The target is the biotin carboxyl carrier protein subunit of acetyl-CoA carboxylase from Enterococcus.

Target sequence: MKNYEVTVDGQLYQVILKELTEEAAQNITKKSAVEKTNRMTHMTESAENMPIPAPMAGTILSICVRVGDSVKKGDTLCILEAMKMETPVVSPKDSTIFSINVSENQNVESNQLLMMM

Starting nanobody, numbered sequentially along the chain: QVQLQESGGGSVQAGGSLTLSCAASGYIDAFSITGWFRQAPGKENEGVAAIWNNTDYATYADSVKGRFTISRDNAKDTVYLRMNSLKPEDTAIYYCASLQFDERSGRFEMYWGQGTQVTVSS

Here is the predicted structure of the unmutated complex.
Amino acid sequence: MKNYEVTVDGQLYQVILKELTEEAAQNITKKSAVEKTNRMTHMTESAENMPIPAPMAGTILSICVRVGDSVKKGDTLCILEAMKMETPVVSPKDSTIFSINVSENQNVESNQLLMMM
Amino acid sequence: QVQLQESGGGSVQAGGSLTLSCAASGYIDAFSITGWFRQAPGKENEGVAAIWNNTDYATYADSVKGRFTISRDNAKDTVYLRMNSLKPEDTAIYYCASLQFDERSGRFEMYWGQGTQVTVSS
């Protein structure tokens, strides 16, 4: 019953031992399943994804990406206004957006988490 | 640690040009941001221009767009601010600053230079 580390493909592959889940039956189409698999590993997030912190304190003017978007190195993730200057926060690598932890018009502090990728 | 050494400040007549240099010693991360801030007497510190270390992206404050250009020479670990068409309101102490991203901690750390005076006479 525990230790169901068998991979469920399409969200529902029969990875889980005896756990009958409605999702397993429901998600045959398996689009967008990648993000739902992360539920099983949420306790170990520190090792998988890269945090994108605010480079300085300021205000989020706009968010240019959505969860699930593919980005390339240098793509603008959001626009931060700090010290009277608009600064795009850009992606350090090619990756996919895992979570977005801020909203437009939100004030952020230096090194506050903006998103995970 | 990273240390920043500024040069190129001085006095110039309105309409003139100056180029500031910020040389870095120590480790510079590829995902770092280096830029210039300025503080005029009685005013708050404001950003002037910044450049990402490993991309071609540069950003500018509205008050300097079209007049100032930031650039970098990676072989010398030096960032330049070319200031053209200077105005008396550009008079300030200009500080180089570098935000170094530490991938192990996932955080930025900021380092400042000592500042260099720019004075523009009318």

Every structure and outcome here is computed rather than measured, with each effect judged by comparing predicted interfaces.

We begin with F101P, in the binder's CDR3, which the model says probably lowers affinity for the target. The original phenylalanine rests against the target's M50 and P53, whereas the proline variant cannot be placed with confidence. Proline removes the aromatic ring and constrains the backbone, and either could be the cost. We keep the starting design.

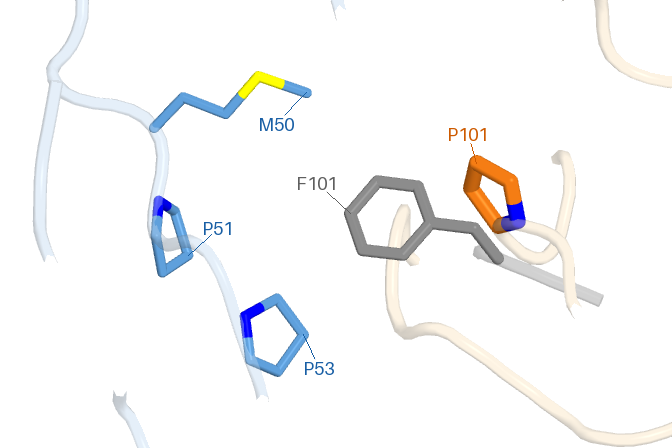
F101P beside target residues M50, P51 and P53, with the old side chain in gray, the new one in orange and the target's residues in blue. In every panel, a dashed line is a polar contact in that particular model; the text counts only contacts that most of the models share.

Next is T59R, in CDR2, which basically pushes predicted binding downward. The threonine hydrogen bonds to the backbone of the target's E86. With arginine, the model finds no reliable arrangement of the complex. A long, charged side chain may fit poorly so close to the target's backbone, so threonine stays.

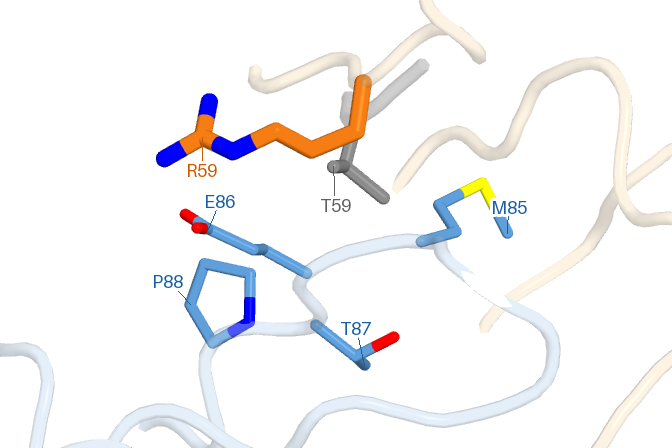
T59R with target residues M85, E86, T87 and P88.

Should we make F31I, in CDR1, recognition of the target is expected to continue about as before. Both phenylalanine and isoleucine lean on the target's P92. In this design, a branched hydrophobic side chain seems able to stand in for the ring, but it brings no advantage and is not kept.

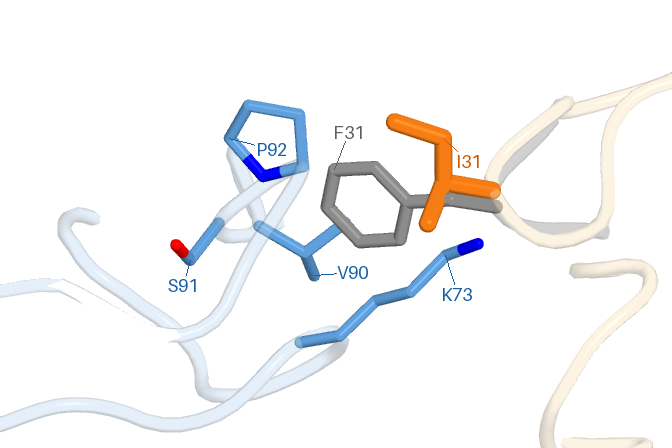
F31I near target residues K73, V90, S91 and P92, with the old binder laid onto the new pose.

With Y57S in CDR2, the target is predicted to be engaged about as well as by the best design so far. Tyrosine lies against the target's P88, while serine only grazes it. Giving up the ring costs so little that this contact probably carries little weight. We leave the tyrosine in place.

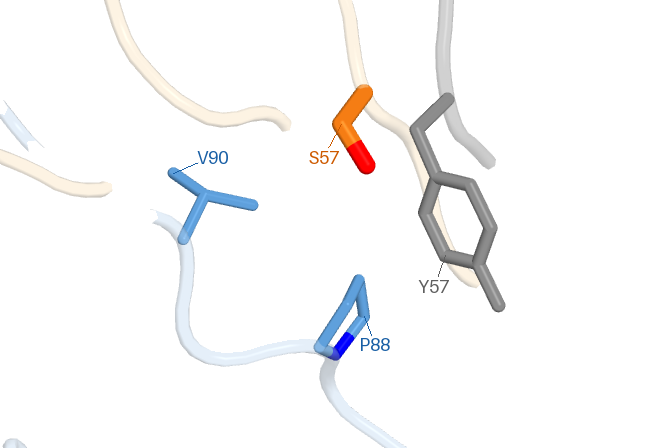
Y57S with target residues P88 and V90.

The CDR3 candidate F108L behaves in the model as a compromised binder. Phenylalanine covers the target's P53, A54 and P55, and its backbone hydrogen bonds to the target's N111. With leucine, the docking becomes uncertain. Flat aromatic rings sit well against prolines, so hydrophobicity alone may not be enough here, and we drop the change.

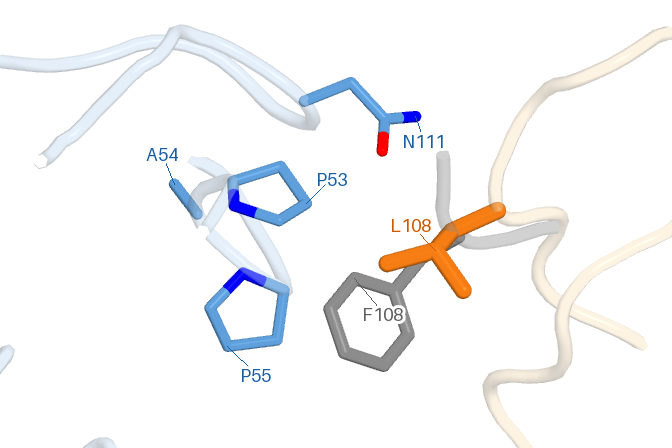
F108L near target residues P53, A54, P55 and N111, with the variant laid onto the earlier design's pose.

Consider L99F, also in CDR3, which tends to improve predicted binding. Leucine touches the target's P55, while phenylalanine reaches the target's M56. The binder's framework residue F37 also gains contact with the target's M85. Methionine's flexible, sulfur-containing side chain is a good partner for aromatic rings, which may explain the gain. We carry L99F forward in the best design so far.

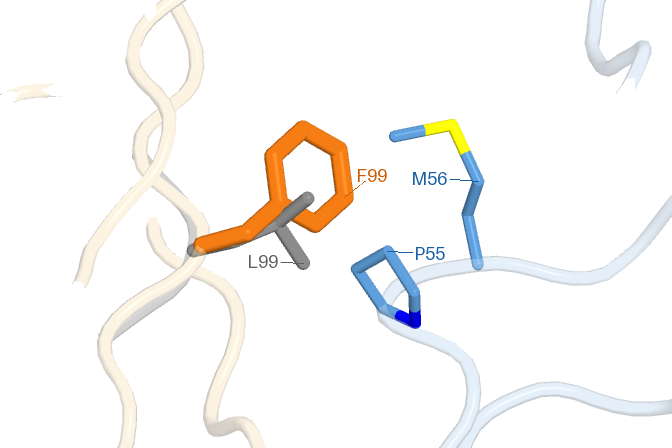
L99F with target residues P55 and M56.

Per the model, Y57F in CDR2 probably does little to affinity. The ring still meets the target's P88 without its hydroxyl. Elsewhere, the salt bridge between the binder's E46 and the target's K84 disappears, suggesting that neither the hydroxyl nor that bridge is essential. The change is not adopted.

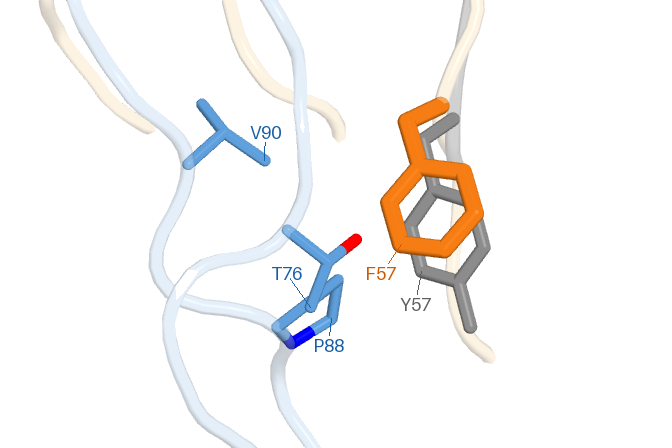
Y57F with target residues T76, P88 and V90.

N54D, in CDR2, basically leaves predicted binding where it is. Asparagine only brushes the target's K73, V90, S91 and P92, whereas aspartate forms a salt bridge with that lysine. An exposed charge pair often gains little because both partners must give up water, and that may be the case here. Asparagine stays.

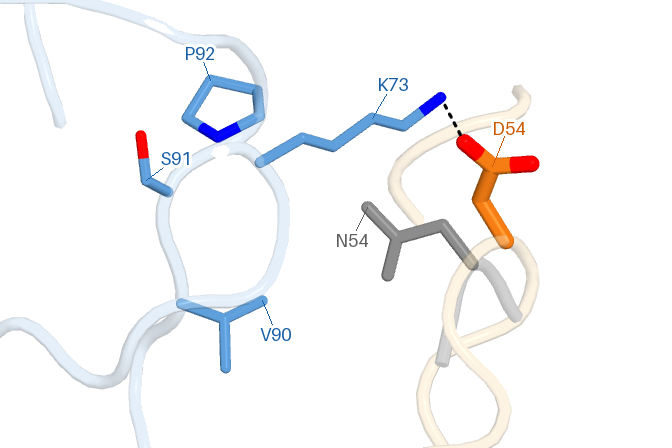
N54D with target residues K73, V90, S91 and P92.

If we make F108I in CDR3, recognition is expected to deteriorate. Phenylalanine spans the target's P53 to P55, but isoleucine leaves the model unsure where the binder sits. Like leucine, it is hydrophobic without offering a flat face, which points again to shape. We keep the phenylalanine.

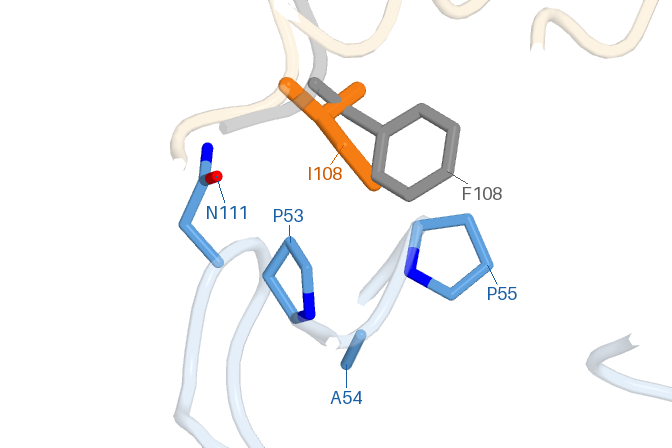
F108I with target residues P53, A54, P55 and N111.

With F31N in CDR1, the modelled engagement is worse than with the best design so far. Asparagine still contacts the target's P92, and the binder's W112 gains contact with the target's M83. However, the binder's W52 loses its hydrogen bond to the backbone of the target's P88, and the bridge from binder E46 to target K84 goes too. A polar amide may be a poor partner for proline, with effects that spread across the interface. We set it aside.

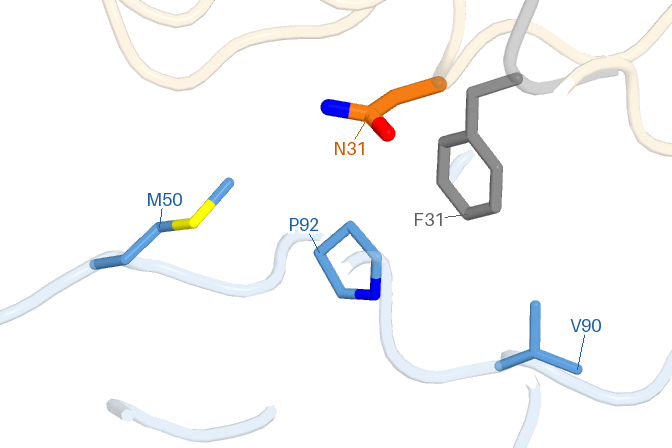
F31N with target residues M50, V90 and P92.

Candidate F101Y, in CDR3, comes out as an improved binder in the prediction. Tyrosine preserves the ring's contacts with the target's M50 and P53 and adds a hydrogen bond to the backbone of the target's P51. The likely lesson is that a hydroxyl pays when it finds a partner without disturbing the existing fit. F101Y joins L99F in the best design so far.

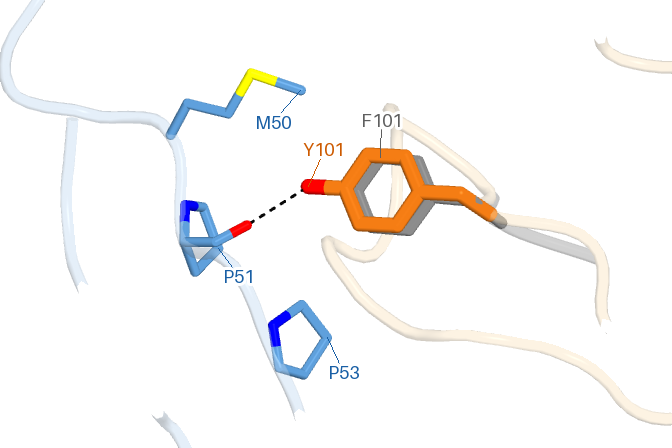
F101Y with target residues M50, P51 and P53.

Now take R107E, in CDR3, which tends to worsen predicted binding. Arginine and glutamate both lie against the target's N111, but the binder's T59 loses contact with the target's M85. Reversing the charge could be unfavorable, though the local contacts do not show why. Arginine remains.

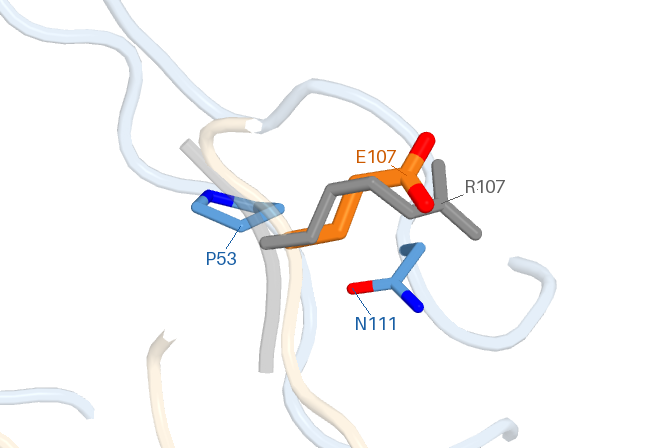
R107E with target residues P53 and N111.

According to the model, A50M in the binder's CDR2 probably leaves affinity much the same. Alanine scarcely reaches the target's M85, while methionine presses against both M56 and M85 of the target. Meanwhile, the binder's T59 loses its contact with that M85 and its hydrogen bond to the backbone of the target's E86. The gains and losses appear to cancel, and we keep alanine.

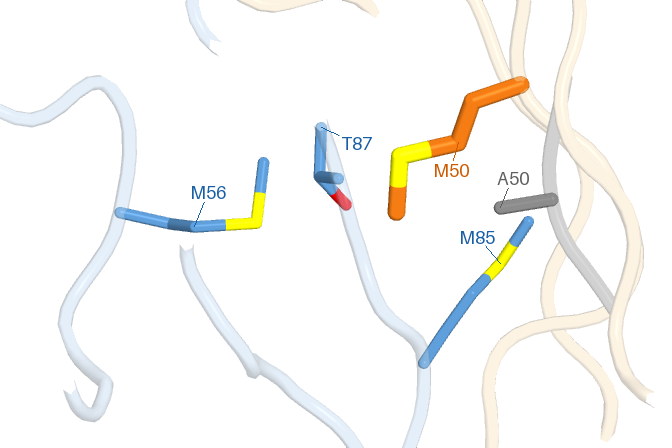
The binder's A50M with target residues M56, M85 and T87.

F108S, in CDR3, pushes predicted binding sharply downward. The ring that covers the target's P53, A54 and P55 is gone, and no dependable model of the complex emerges. Serine is small and polar, so it presumably leaves that nonpolar patch uncovered. We discard it.

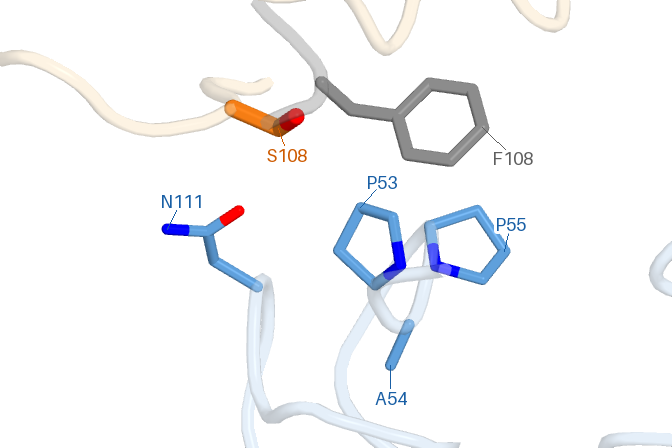
F108S with target residues P53, A54, P55 and N111.

Should we make F31I in CDR1 again, now alongside L99F and F101Y, recognition is expected to deteriorate greatly. Isoleucine still touches the target's P92, as phenylalanine does, so the contacts do not explain the drop. Notice that this same change is about neutral in the starting design: tolerance in one background need not carry over to another. Phenylalanine stays.

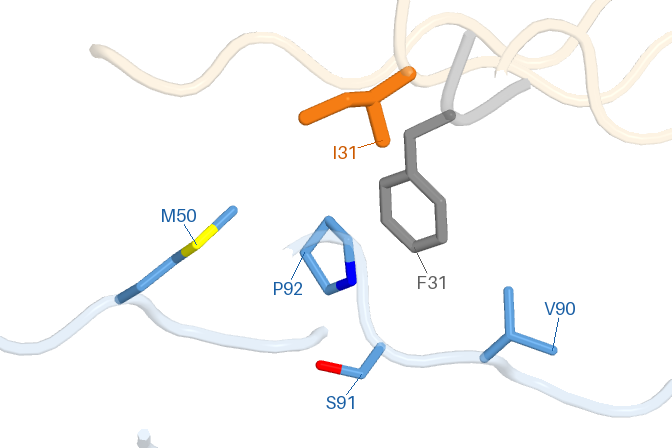
F31I with target residues M50, V90, S91 and P92.

With the CDR3 change F108L applied to this newer design, the target is predicted to be engaged far worse than by the best design so far. Once more, removing the ring from the target's P53 to P55 leaves the binder's placement uncertain. The gains at binder positions 99 and 101 apparently cannot make up for it, so the change is not kept.

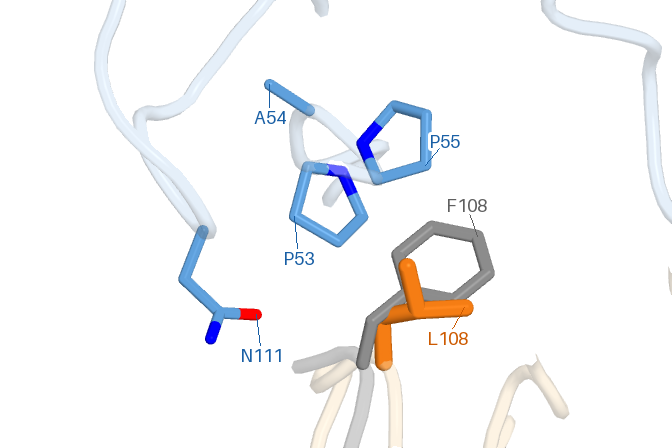
F108L with target residues P53, A54, P55 and N111.

Candidate F99I, in CDR3, is modelled as a weaker binder. Phenylalanine contacts the target's M56, whereas isoleucine falls back to the target's P55, just like the original leucine. Both aliphatic residues fare worse than the ring, supporting the idea that reaching the methionine matters. We retain phenylalanine.

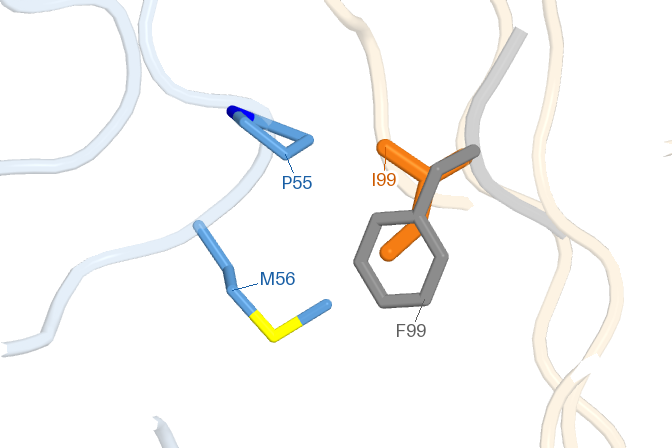
F99I with target residues P55 and M56.

Consider N54V, in CDR2, which improves predicted binding by a large margin. Asparagine makes only glancing contact with the target's K73 and V90, while valine settles against that lysine. Elsewhere, binder F37 gains contact with target M56, though binder I33 loses target P55 and the ring of binder W52 eases away from target P88. Lysine has a long hydrocarbon stem, and since aspartate's salt bridge brings no gain, nonpolar contact may be what counts here. The wider adjustment could also contribute. N54V enters the best design so far.

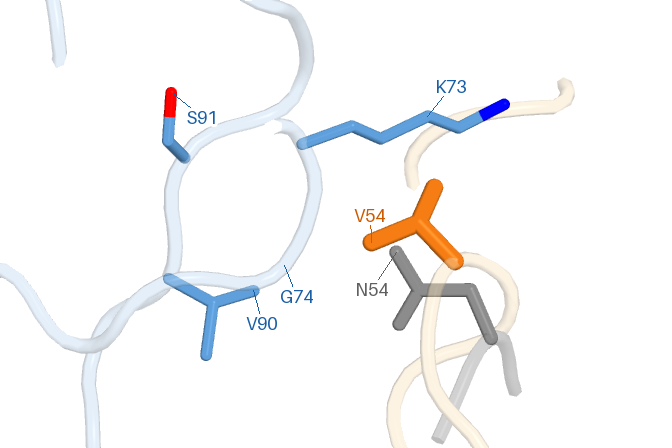
N54V with target residues K73, G74, V90 and S91.

Per the model, F108W in CDR3 probably lowers affinity a great deal. Tryptophan keeps the contacts with the target's P53 and P55 and the backbone hydrogen bond to the target's N111. It loses the target's A54 but adds a hydrogen bond to the backbone of that P53. Binder residues I33, W52 and E103 also gain contacts with the target's P55, P88 and M50, respectively. These contacts hardly explain so large a loss, although the bigger ring may simply fit less snugly. We keep phenylalanine.

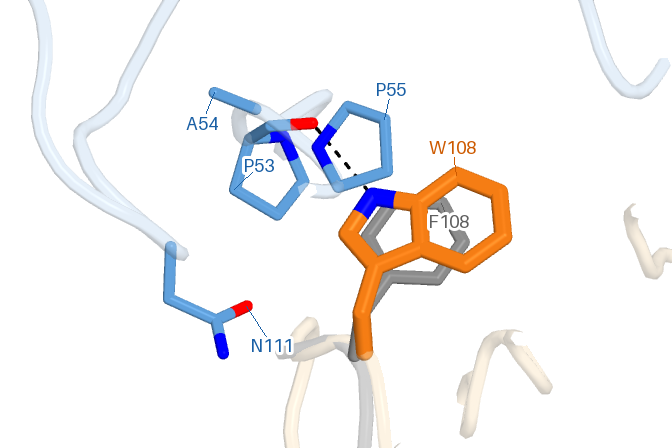
F108W with target residues P53, A54, P55 and N111.

The best design overall therefore carries N54V, L99F and F101Y. It is predicted to bind far better than the starting nanobody, and the model is confident about its interface.

Final sequence: QVQLQESGGGSVQAGGSLTLSCAASGYIDAFSITGWFRQAPGKENEGVAAIWNVTDYATYADSVKGRFTISRDNAKDTVYLRMNSLKPEDTAIYYCASFQYDERSGRFEMYWGQGTQVTVSS

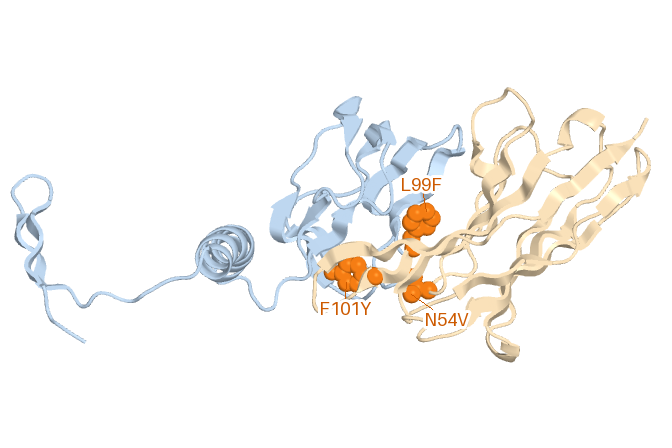
The whole final complex, with the target in pale blue, the binder in pale orange and the side chains that differ from the start as orange spheres.

So what does this target want from a binder? The predictions favor well-fitted aromatic rings over its prolines and methionines. In CDR3, that means phenylalanine at 108 over the target's P53 to P55, phenylalanine at 99 reaching the target's M56, and tyrosine at 101, which adds a hydrogen bond to the backbone of the target's P51.

Beyond CDR3, they favor phenylalanine at binder position 31 beside the target's P92, and a compact nonpolar valine at binder position 54 against the target's K73. The binder's W52 lies over the target's V89 and V90, while its F37 and the backbone of its G47 hold the target's M83, though these positions are untested. Binder position 57 appears forgiving, and methionine at binder position 50 brings no net gain.

The predictions argue against smaller or larger replacements for the binder's F108, proline at its position 101, leucine or isoleucine at 99, arginine at 59, glutamate at 107, and asparagine or, in the improved design, isoleucine at 31. Overall, they favor side chains shaped to this largely nonpolar surface, and an extra contact or salt bridge does not by itself promise better predicted binding.